The target is a bacterial SCP orthologue domain-containing protein from Actinomycetes.

Target sequence: MRDAVRVLLGALADLAPGRSVEVRVPPYGAIQCVAGPRHTRGTPPNVIETDPRTWIDLATGRSSWADAVNSGRVRASGNRADLTPYLPLAGRTPTAGAAGEA

Starting minibinder sequence: DEEEDERLIRLIRRYARDFIRLLREIRQNGDDEDNIVVVRVLINLLIRYIALAEARGYSVGNYLFFVKSDGDLLALVPKRIKKKKAQ

A model of the two together, with the target as the first chain:
């Protein structure tokens, strides 16, 4: 489970490089992702926190972002804390024709 | 431009390495459902990154990665990534 969580977090950071959102999956890891304004002192950070099982389900497409947030399995804070454009990881492609949809 | 290409090449190599590591863990610990699902995600992303590198003029081996439920490996990992040569 630890390696699964960490590898999937790294994949998100690769698909959406940036420092405007922090994704935390205790106890196994956290990454920063998503382009945009870097967090500045004195403003609330954009933070997403979830448990390892929920994270794996989101990244692989077994759960939707909306369902996980609405059920309380994901805590999202900040106006940029929405991963819908990037989930599921294998199904998101920056260009047409990616094999990740298979 | 060249910096973006270098990033893409590093991603391809890291994903191939992570793929091999997770396959070793599957063999060592049996069929872990989480590791199998992660390997499928890594393969799909690796194929997309390889396609992007080839579109940018790099030669990457045409390797496929499979993991069977019994742990057998049916795939080759790209060994070298080079810019296409004029011939």
């Amino acid at each position: 489970m630890r390696d699964a969580v960490r590898v999937l977090l790294g994949a998100l950071a690769d698909l959406a490089p940036g420092r405007s959102v922090e994704v935390r999956v205790p106890p196994y890891g956290a990454i920063q992702c998503v382009a945009g304004p870097r967090h500045t002192r004195g403003t609330p950070p954009n933070v997403i926190e979830t448990d390892p099982r929920t994270w794996i389900d989101l990244a692989t497409g077994r759960s939707s972002w909306a369902d996980a947030v609405n059920s309380g399995r994901v805590r999202a804070s900040g106006n940029r804390a929405d991963l819908t454009p990037y989930l599921p990881l294998a199904g998101r492609t920056p260009t047409a024709g990616a094999a990740g949809e298979a | 431009d060249e910096e973006e290409d270098e990033r893409l090449i590093r991603l391809i190599r890291r994903y191939a390495r992570d793929f091999i590591r997770l396959l070793r863990e599957i063999r060592q610990n049996g069929d872990d459902e989480d590791n199998i699902v992660v390997v499928r995600v890594l393969i799909n992303l690796l194929i997309r990154y390889i396609a992007l590198a080839e579109a940018r003029g790099y030669s990457v081996g045409n390797y496929l990665f499979f993991v069977k439920s019994d742990g057998d490996l049916l795939a080759l990992v790209p060994k070298r990534i080079k810019k296409k040569k004029a011939q």

All structures and effects on binding described here are computed estimates, plausible but not measured.

The first variant carries p.Arg48Lys and p.Tyr49Arg, both in helix 2 of the binder, and is predicted to weaken binding. Binder Arg48 hydrogen-bonds to the backbone of target Leu89 and Arg92 and also to target Thr93. Lys48 gives these up for a salt bridge with target Glu101. Next door, Tyr49 grazes target Asp14 and Leu15, whereas Arg49 grazes only the leucine. Either mutation could be responsible, and the starting design remains the running best.

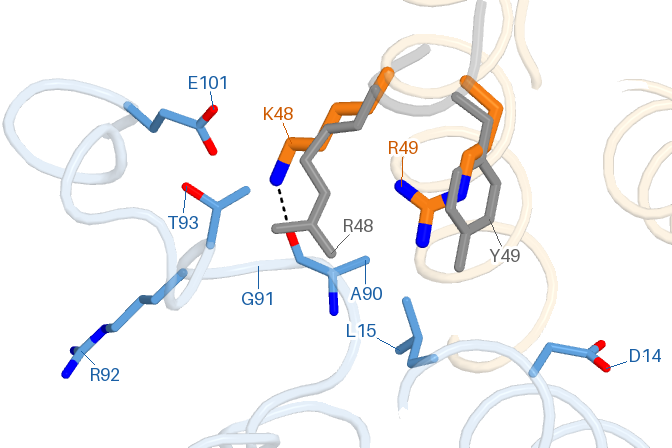
Mutations p.Arg48Lys and p.Tyr49Arg, with old side chains in gray, new ones in orange, and target residues, including Leu15, Arg92, Thr93 and Glu101, in blue. Dashes in these pictures mark polar contacts in a single prediction; the description keeps to bonds found in a majority of the models.

Pairing p.Arg48Lys with p.Val37Ala makes the modelled interaction stronger. Binder Ala37, also in helix 2, rests against target Thr60 as the valine did, so a methyl group appears sufficient for that contact. This time Lys48 donates hydrogen bonds to the backbone of target Ala90 and Arg92 and lies against target Pro94. Elsewhere, binder Arg21 gains a salt bridge with target Asp3 and binder Tyr49 settles on target Pro94, while binder Val41 leaves target Ala90. The credit cannot be divided between the mutations, and both enter the running best.

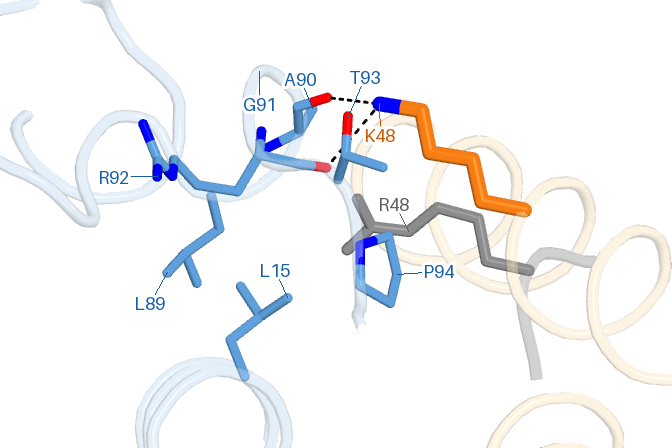
Mutation p.Arg48Lys beside target Leu15 and the target segment from Leu89 to Pro94.

In helix 1, p.Phe19Ile is predicted to strengthen binding. Neither side chain has a lasting contact with the target, and binder Tyr15 actually loses its packing against target Ala11, so the contacts do not explain the gain. Isoleucine may suit the binder's own packing better. The mutation is carried forward.

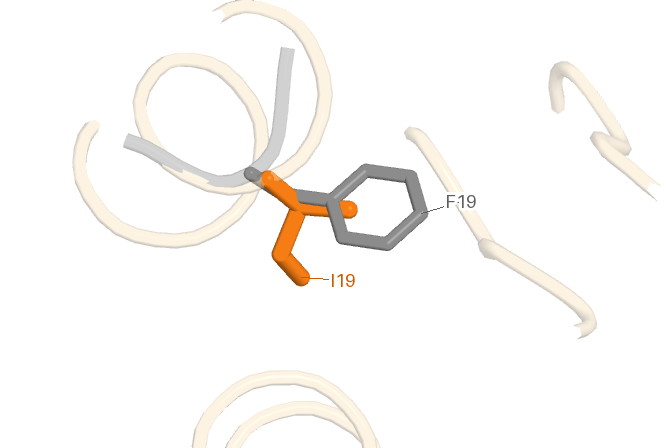
Mutation p.Phe19Ile, with no target residue near enough to be drawn.

With p.Tyr49Arg alone, the modelled interaction gets weaker. The binder's tyrosine lies against target Pro94, a common pairing in which an aromatic face covers the proline ring. Arginine loses this contact and only brushes target Asp14 and Leu15, and neighbouring binder Lys48 loses its hydrogen bond to the backbone of target Arg92. These losses probably account for the cost in this background. Tyr49 stays.

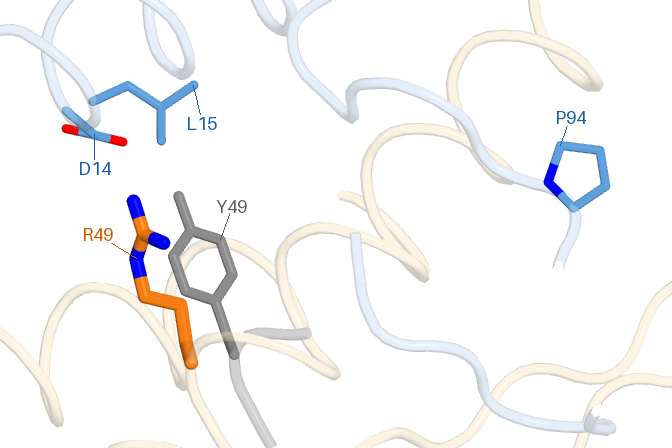
Mutation p.Tyr49Arg with target Asp14, Leu15 and Pro94.

The combination of p.Leu64Tyr and p.Leu74Ser leaves predicted binding about the same. Binder position 64 lies in helix 3 and position 74 in a loop, and neither engages the target steadily before or after mutation. That may be why sizeable changes in shape and polarity make so little difference. Neither is kept.

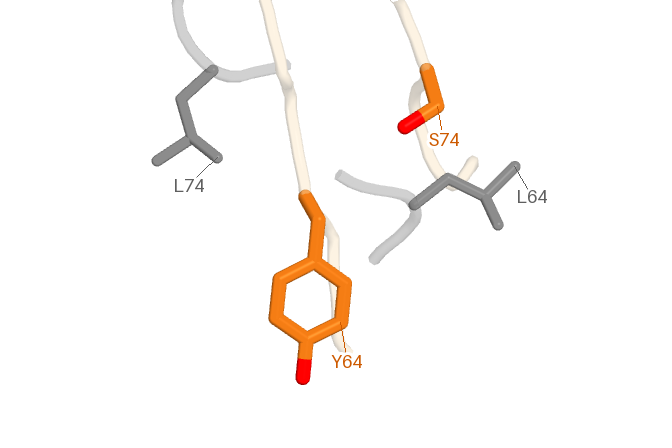
Mutations p.Leu64Tyr and p.Leu74Ser, with no target residue within drawing range.

A variant with p.Leu11Pro and p.Leu45Asn is predicted to weaken binding. Binder Pro11 still touches target Asp14, but proline lacks the amide hydrogen that a helix uses for its internal bonding, and it may distort helix 1. In keeping with this, binder Arg7 and Tyr15 both lose their hold on target Asp14, while the helix makes new contacts with target Val7 and Ala11. In helix 2, Asn45 exchanges leucine's nonpolar contact with target Leu89 for hydrogen bonds to the backbone of target Leu89 and Gly91. New hydrogen bonds thus do not guarantee a better design, although neither mutation is tested alone. Both are discarded.

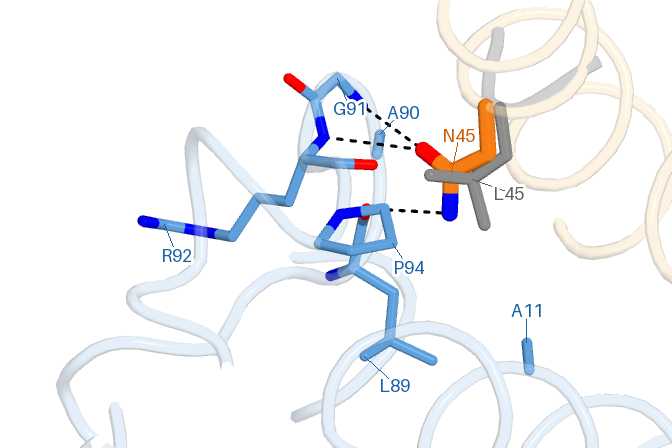
Mutation p.Leu45Asn among target residues including Ala11, Leu89 and Gly91.

When p.Asp34Glu and p.Tyr49Glu are made together, the modelled interaction gets much weaker. Binder Asp34, near the start of helix 2, forms salt bridges with target Arg53 and Arg62 and sits against target Ile56. Glutamate has the same charge but is longer by a methylene group, and it retains only the bridge to Arg53, which suggests that reach matters as well as charge. Binder Glu49 loses the tyrosine's contact with target Pro94. Other binder residues lose contacts too: Arg7 and Tyr15 with target Asp14, and Val38 with target Val7. Both mutations may contribute, and the running best is unchanged.

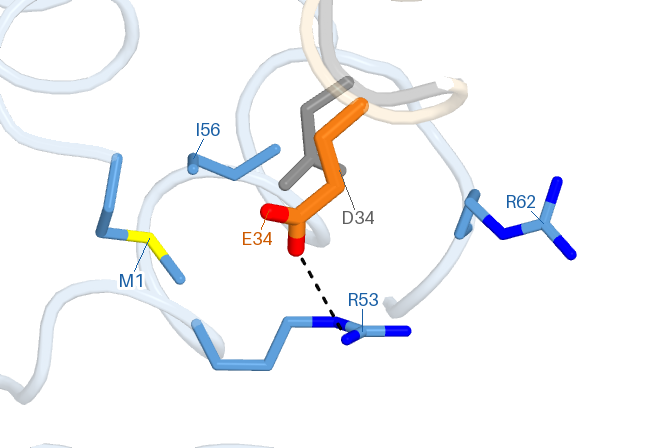
Mutation p.Asp34Glu with target Met1, Arg53, Ile56 and Arg62.

Together, p.Asp18Leu, p.Asp31Pro and p.Gly71Pro are predicted to strengthen binding. In helix 1, binder Asp18 has no stable partner on the target, whereas Leu18 just reaches target Val7, a nonpolar neighbour better suited to leucine than to a carboxylate. The prolines lie in binder loops without steady target contacts and might stiffen those loops. The binder also shifts on the target: its Leu45 leaves target Leu89, its Tyr49 leaves target Pro94, and its Lys48 loses the bond to the backbone of target Ala90. The contacts alone therefore explain the gain poorly. All three mutations join the running best.

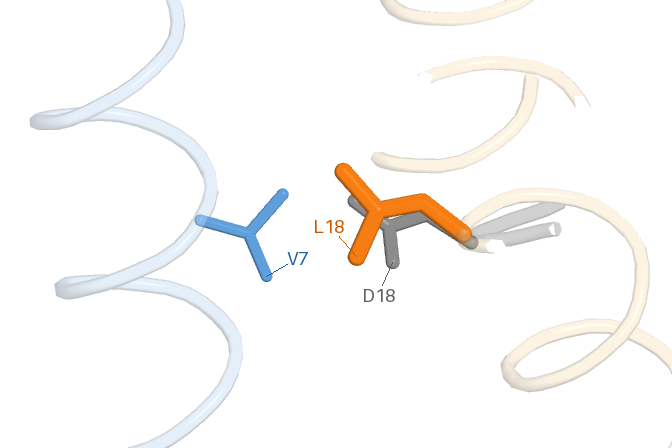
Mutation p.Asp18Leu beside target Val7.

Introducing p.Gln28Glu and p.Asn44Ala has no clear effect on the modelled interaction. Binder position 28, in helix 1, makes no sustained target contact in either form. In helix 2, Ala44 meets target Ala90 as Asn44 does, so that contact seems not to need the amide. The binder moves and its Lys48 regains the hydrogen bond to the backbone of target Ala90, with no overall benefit. The variant is set aside.

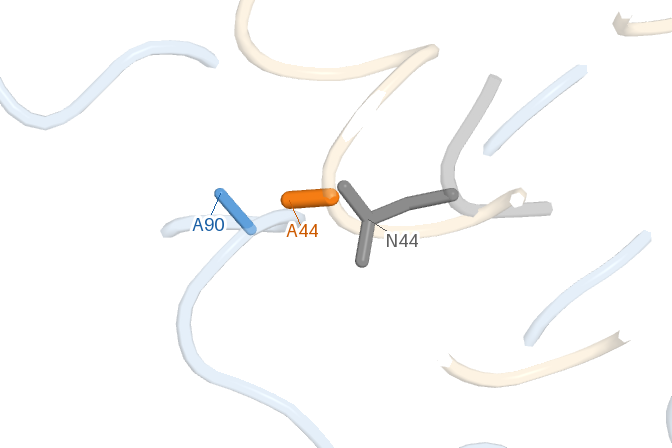
Mutation p.Asn44Ala beside target Ala90.

The charge reversal p.Lys84Glu leaves predicted binding essentially unchanged. Lys84, in the binder's C-terminal loop, only skims target Pro94 and Thr95, and glutamate makes no persistent contact. Binder Leu45 and Lys48 recover their contacts with target Leu89 and Ala90, respectively. The lysine appears to contribute little, but the mutation offers no advantage and is not adopted.

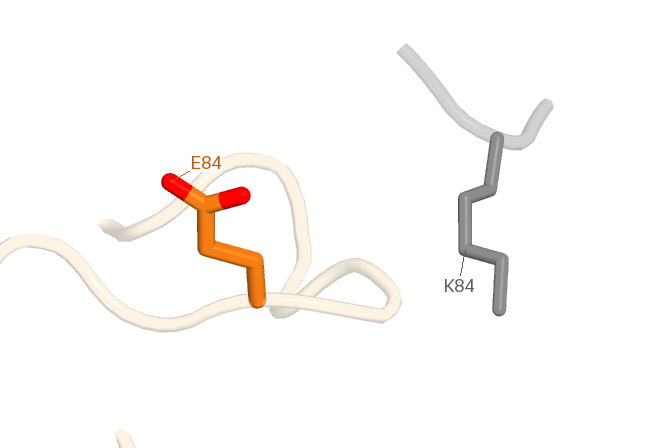
Mutation p.Lys84Glu, with the old binder laid onto the new pose and no target residue close enough to show.

With p.Tyr49Arg and p.Leu52Ile, the modelled interaction is about as strong as that of the running best. Both new helix 2 side chains lie against target Pro94 in a shifted pose, and binder Lys48 again bonds to the backbone of target Ala90. The contrast with p.Tyr49Arg alone has two possible explanations. Binder Tyr49 now only grazes target Asp14 and Leu15, so there may be less to lose, or Ile52 may compensate by making a contact that Leu52 lacks. Neither mutation is carried forward.

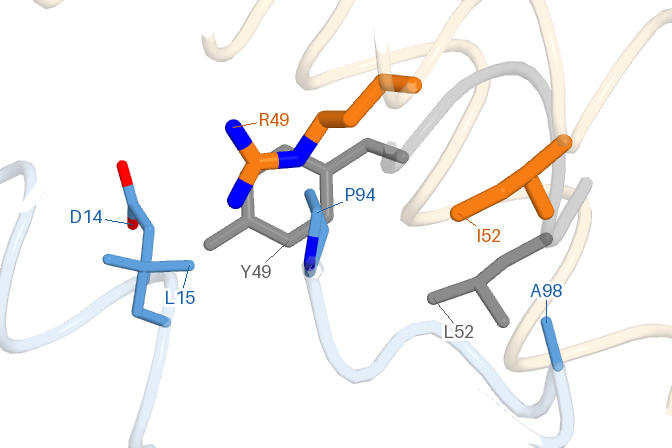
Mutations p.Tyr49Arg and p.Leu52Ile with target Asp14, Leu15, Pro94 and Ala98.

The pair p.Val41Ile and p.Tyr49Phe is predicted to weaken binding. Binder Val41 nestles among target Leu8, Thr60 and Leu89. The larger isoleucine keeps the first two partners but meets target Ala90 in place of Leu89. Binder Phe49, lacking the hydroxyl, loses the tyrosine's light contacts, while binder Leu52 gains one with target Pro94. A snug site around Val41 or a role for that hydroxyl could explain the result. The running best keeps both original residues.

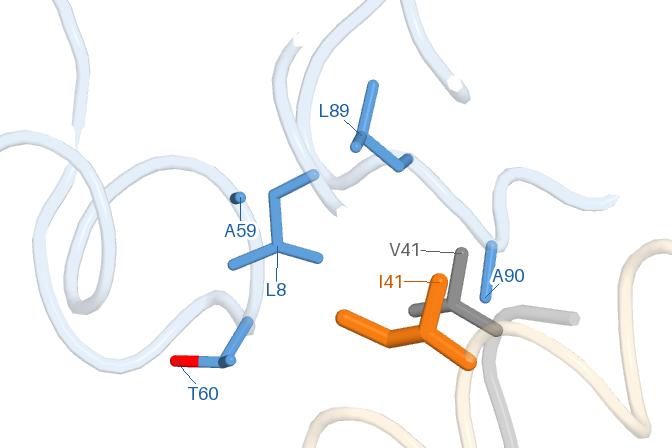
Mutation p.Val41Ile among target Leu8, Ala59, Thr60, Leu89 and Ala90.

Combining p.Asp34Gln, p.Tyr49Gln and p.Lys84Tyr makes the modelled interaction far weaker. Neutral binder Gln34 cannot form the salt bridges with target Arg53 and Arg62, and it makes only glancing contact with target Met1 and Ile56. Binder Gln49 and Tyr84 find no steady partners, and the pose changes. The lost charge pairing is the likeliest cause, although both variants that replace Asp34 also replace Tyr49. None of the three is kept.

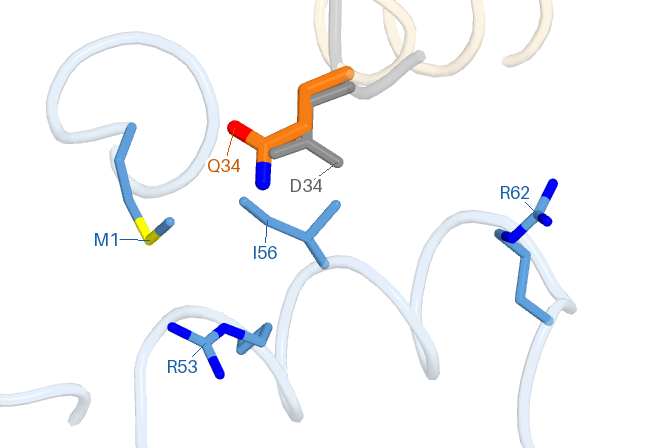
Mutation p.Asp34Gln with target Met1, Arg53, Ile56 and Arg62.

A variant carrying p.Tyr15Leu and p.Ile81Val is predicted to weaken binding greatly. Binder Tyr15, in helix 1, both hydrogen-bonds to target Asp14 and rests against it, and leucine does neither. As the binder repositions, its Arg7 loses the backbone of target Asp14 and its Val41 loses target Leu89, though its Leu45 picks up target Ala90. Binder position 81, in helix 4, has no regular target contact, so suspicion falls mainly on the loss of tyrosine. The running best stands.

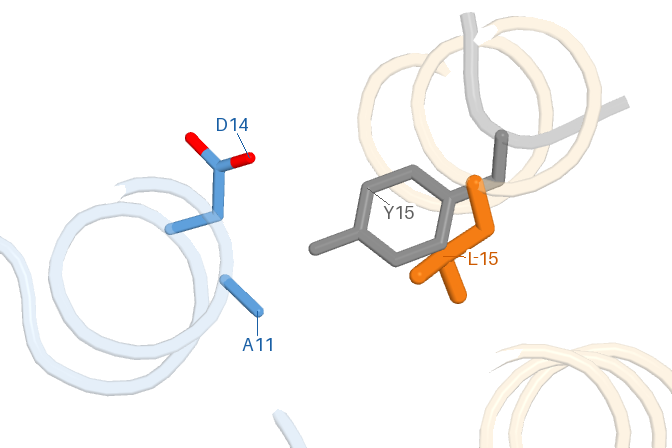
Mutation p.Tyr15Leu with target Ala11 and Asp14.

With the single mutation p.Tyr15Phe, the modelled interaction gets weaker. Only the hydroxyl is removed, yet the ring leaves target Asp14 for target Leu15 and the binder shifts. New packing appears at target Val7, Asp14 and Leu15, but binder Ala37 loses target Thr60, and binder Val41 loses target Leu8 and Leu89. The tyrosine's hydrogen bond therefore seems to help hold both interface helices in register. Tyr15 is retained.

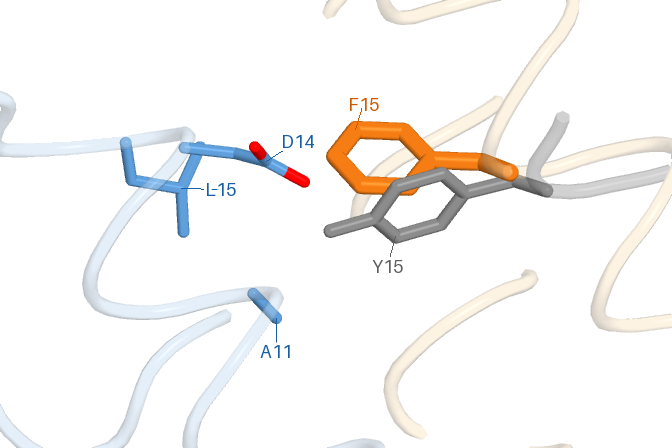
Mutation p.Tyr15Phe with target Ala11, Asp14 and Leu15.

The mutations p.Asp1Ser and p.Ala75Pro are together predicted to strengthen binding. Both lie in binder loops, and neither position holds a target contact before or after. The pose adjusts so that binder Leu45 meets target Leu89, binder Lys48 bonds to the backbone of target Ala90, and binder Leu52 reaches target Ala96. The effect is presumably indirect, perhaps through loop stiffness or altered charge, and cannot be assigned to either mutation. Both are kept.

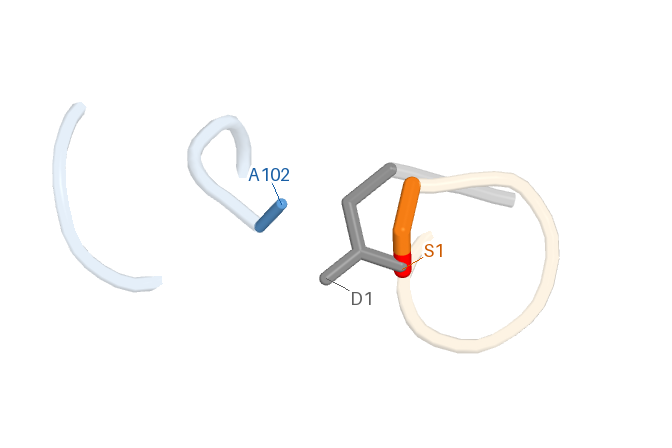
Mutation p.Asp1Ser with target Ala102, the old binder being laid onto the new pose.

This variant is the overall best and is predicted to bind far more strongly than the starting design, with a confidently modelled interface. It carries p.Asp1Ser, p.Asp18Leu, p.Phe19Ile, p.Asp31Pro, p.Val37Ala, p.Arg48Lys, p.Gly71Pro and p.Ala75Pro.

Final minibinder sequence: SEEEDERLIRLIRRYARLIIRLLREIRQNGPDEDNIAVVRVLINLLIKYIALAEARGYSVGNYLFFVKSDPDLLPLVPKRIKKKKAQ

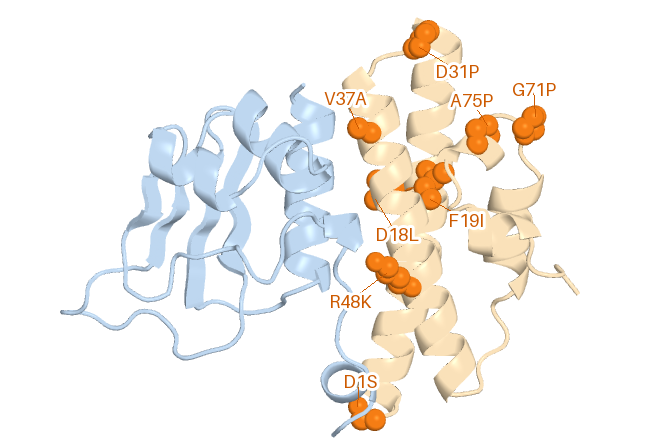
The whole final complex, with the target in pale blue, the binder in pale orange, and side chains that differ from the start as orange spheres.

For this target, the predictions favor a binder whose two interface helices present a nonpolar strip between polar anchors. One anchor surrounds target Asp14, where binder Tyr15 supplies a hydroxyl, Arg14 a salt bridge, Arg7 a hydrogen bond to the backbone and Leu11 packing. The other is a short acidic side chain, binder Asp34, paired with target Arg53 and Arg62. Binder Arg21 adds a salt bridge to target Asp3.

Between the anchors, the favored side chains are aliphatic. Binder Leu18, Val38 and Leu42 cover target Val7, while binder Ala37, Val41 and Leu45 share the patch formed by target Leu8, Thr60 and Leu89. Farther along helix 2, Lys48 donates a hydrogen bond to the backbone of target Ala90, Tyr49 covers target Pro94, and Leu52 meets target Ala96 and Ala99. Away from the interface, the predictions favor binder Ile19 and variants with loop prolines, though no proline is tested alone.

The clearest thing to avoid is removing the hydroxyl of binder Tyr15. Replacing binder Tyr49 never improves the prediction, although one combination tolerates it. On the less certain evidence of combined mutations, the predictions also argue against lengthening or neutralizing binder Asp34, enlarging Val41, making Leu45 polar, or placing proline at position 11 within helix 1.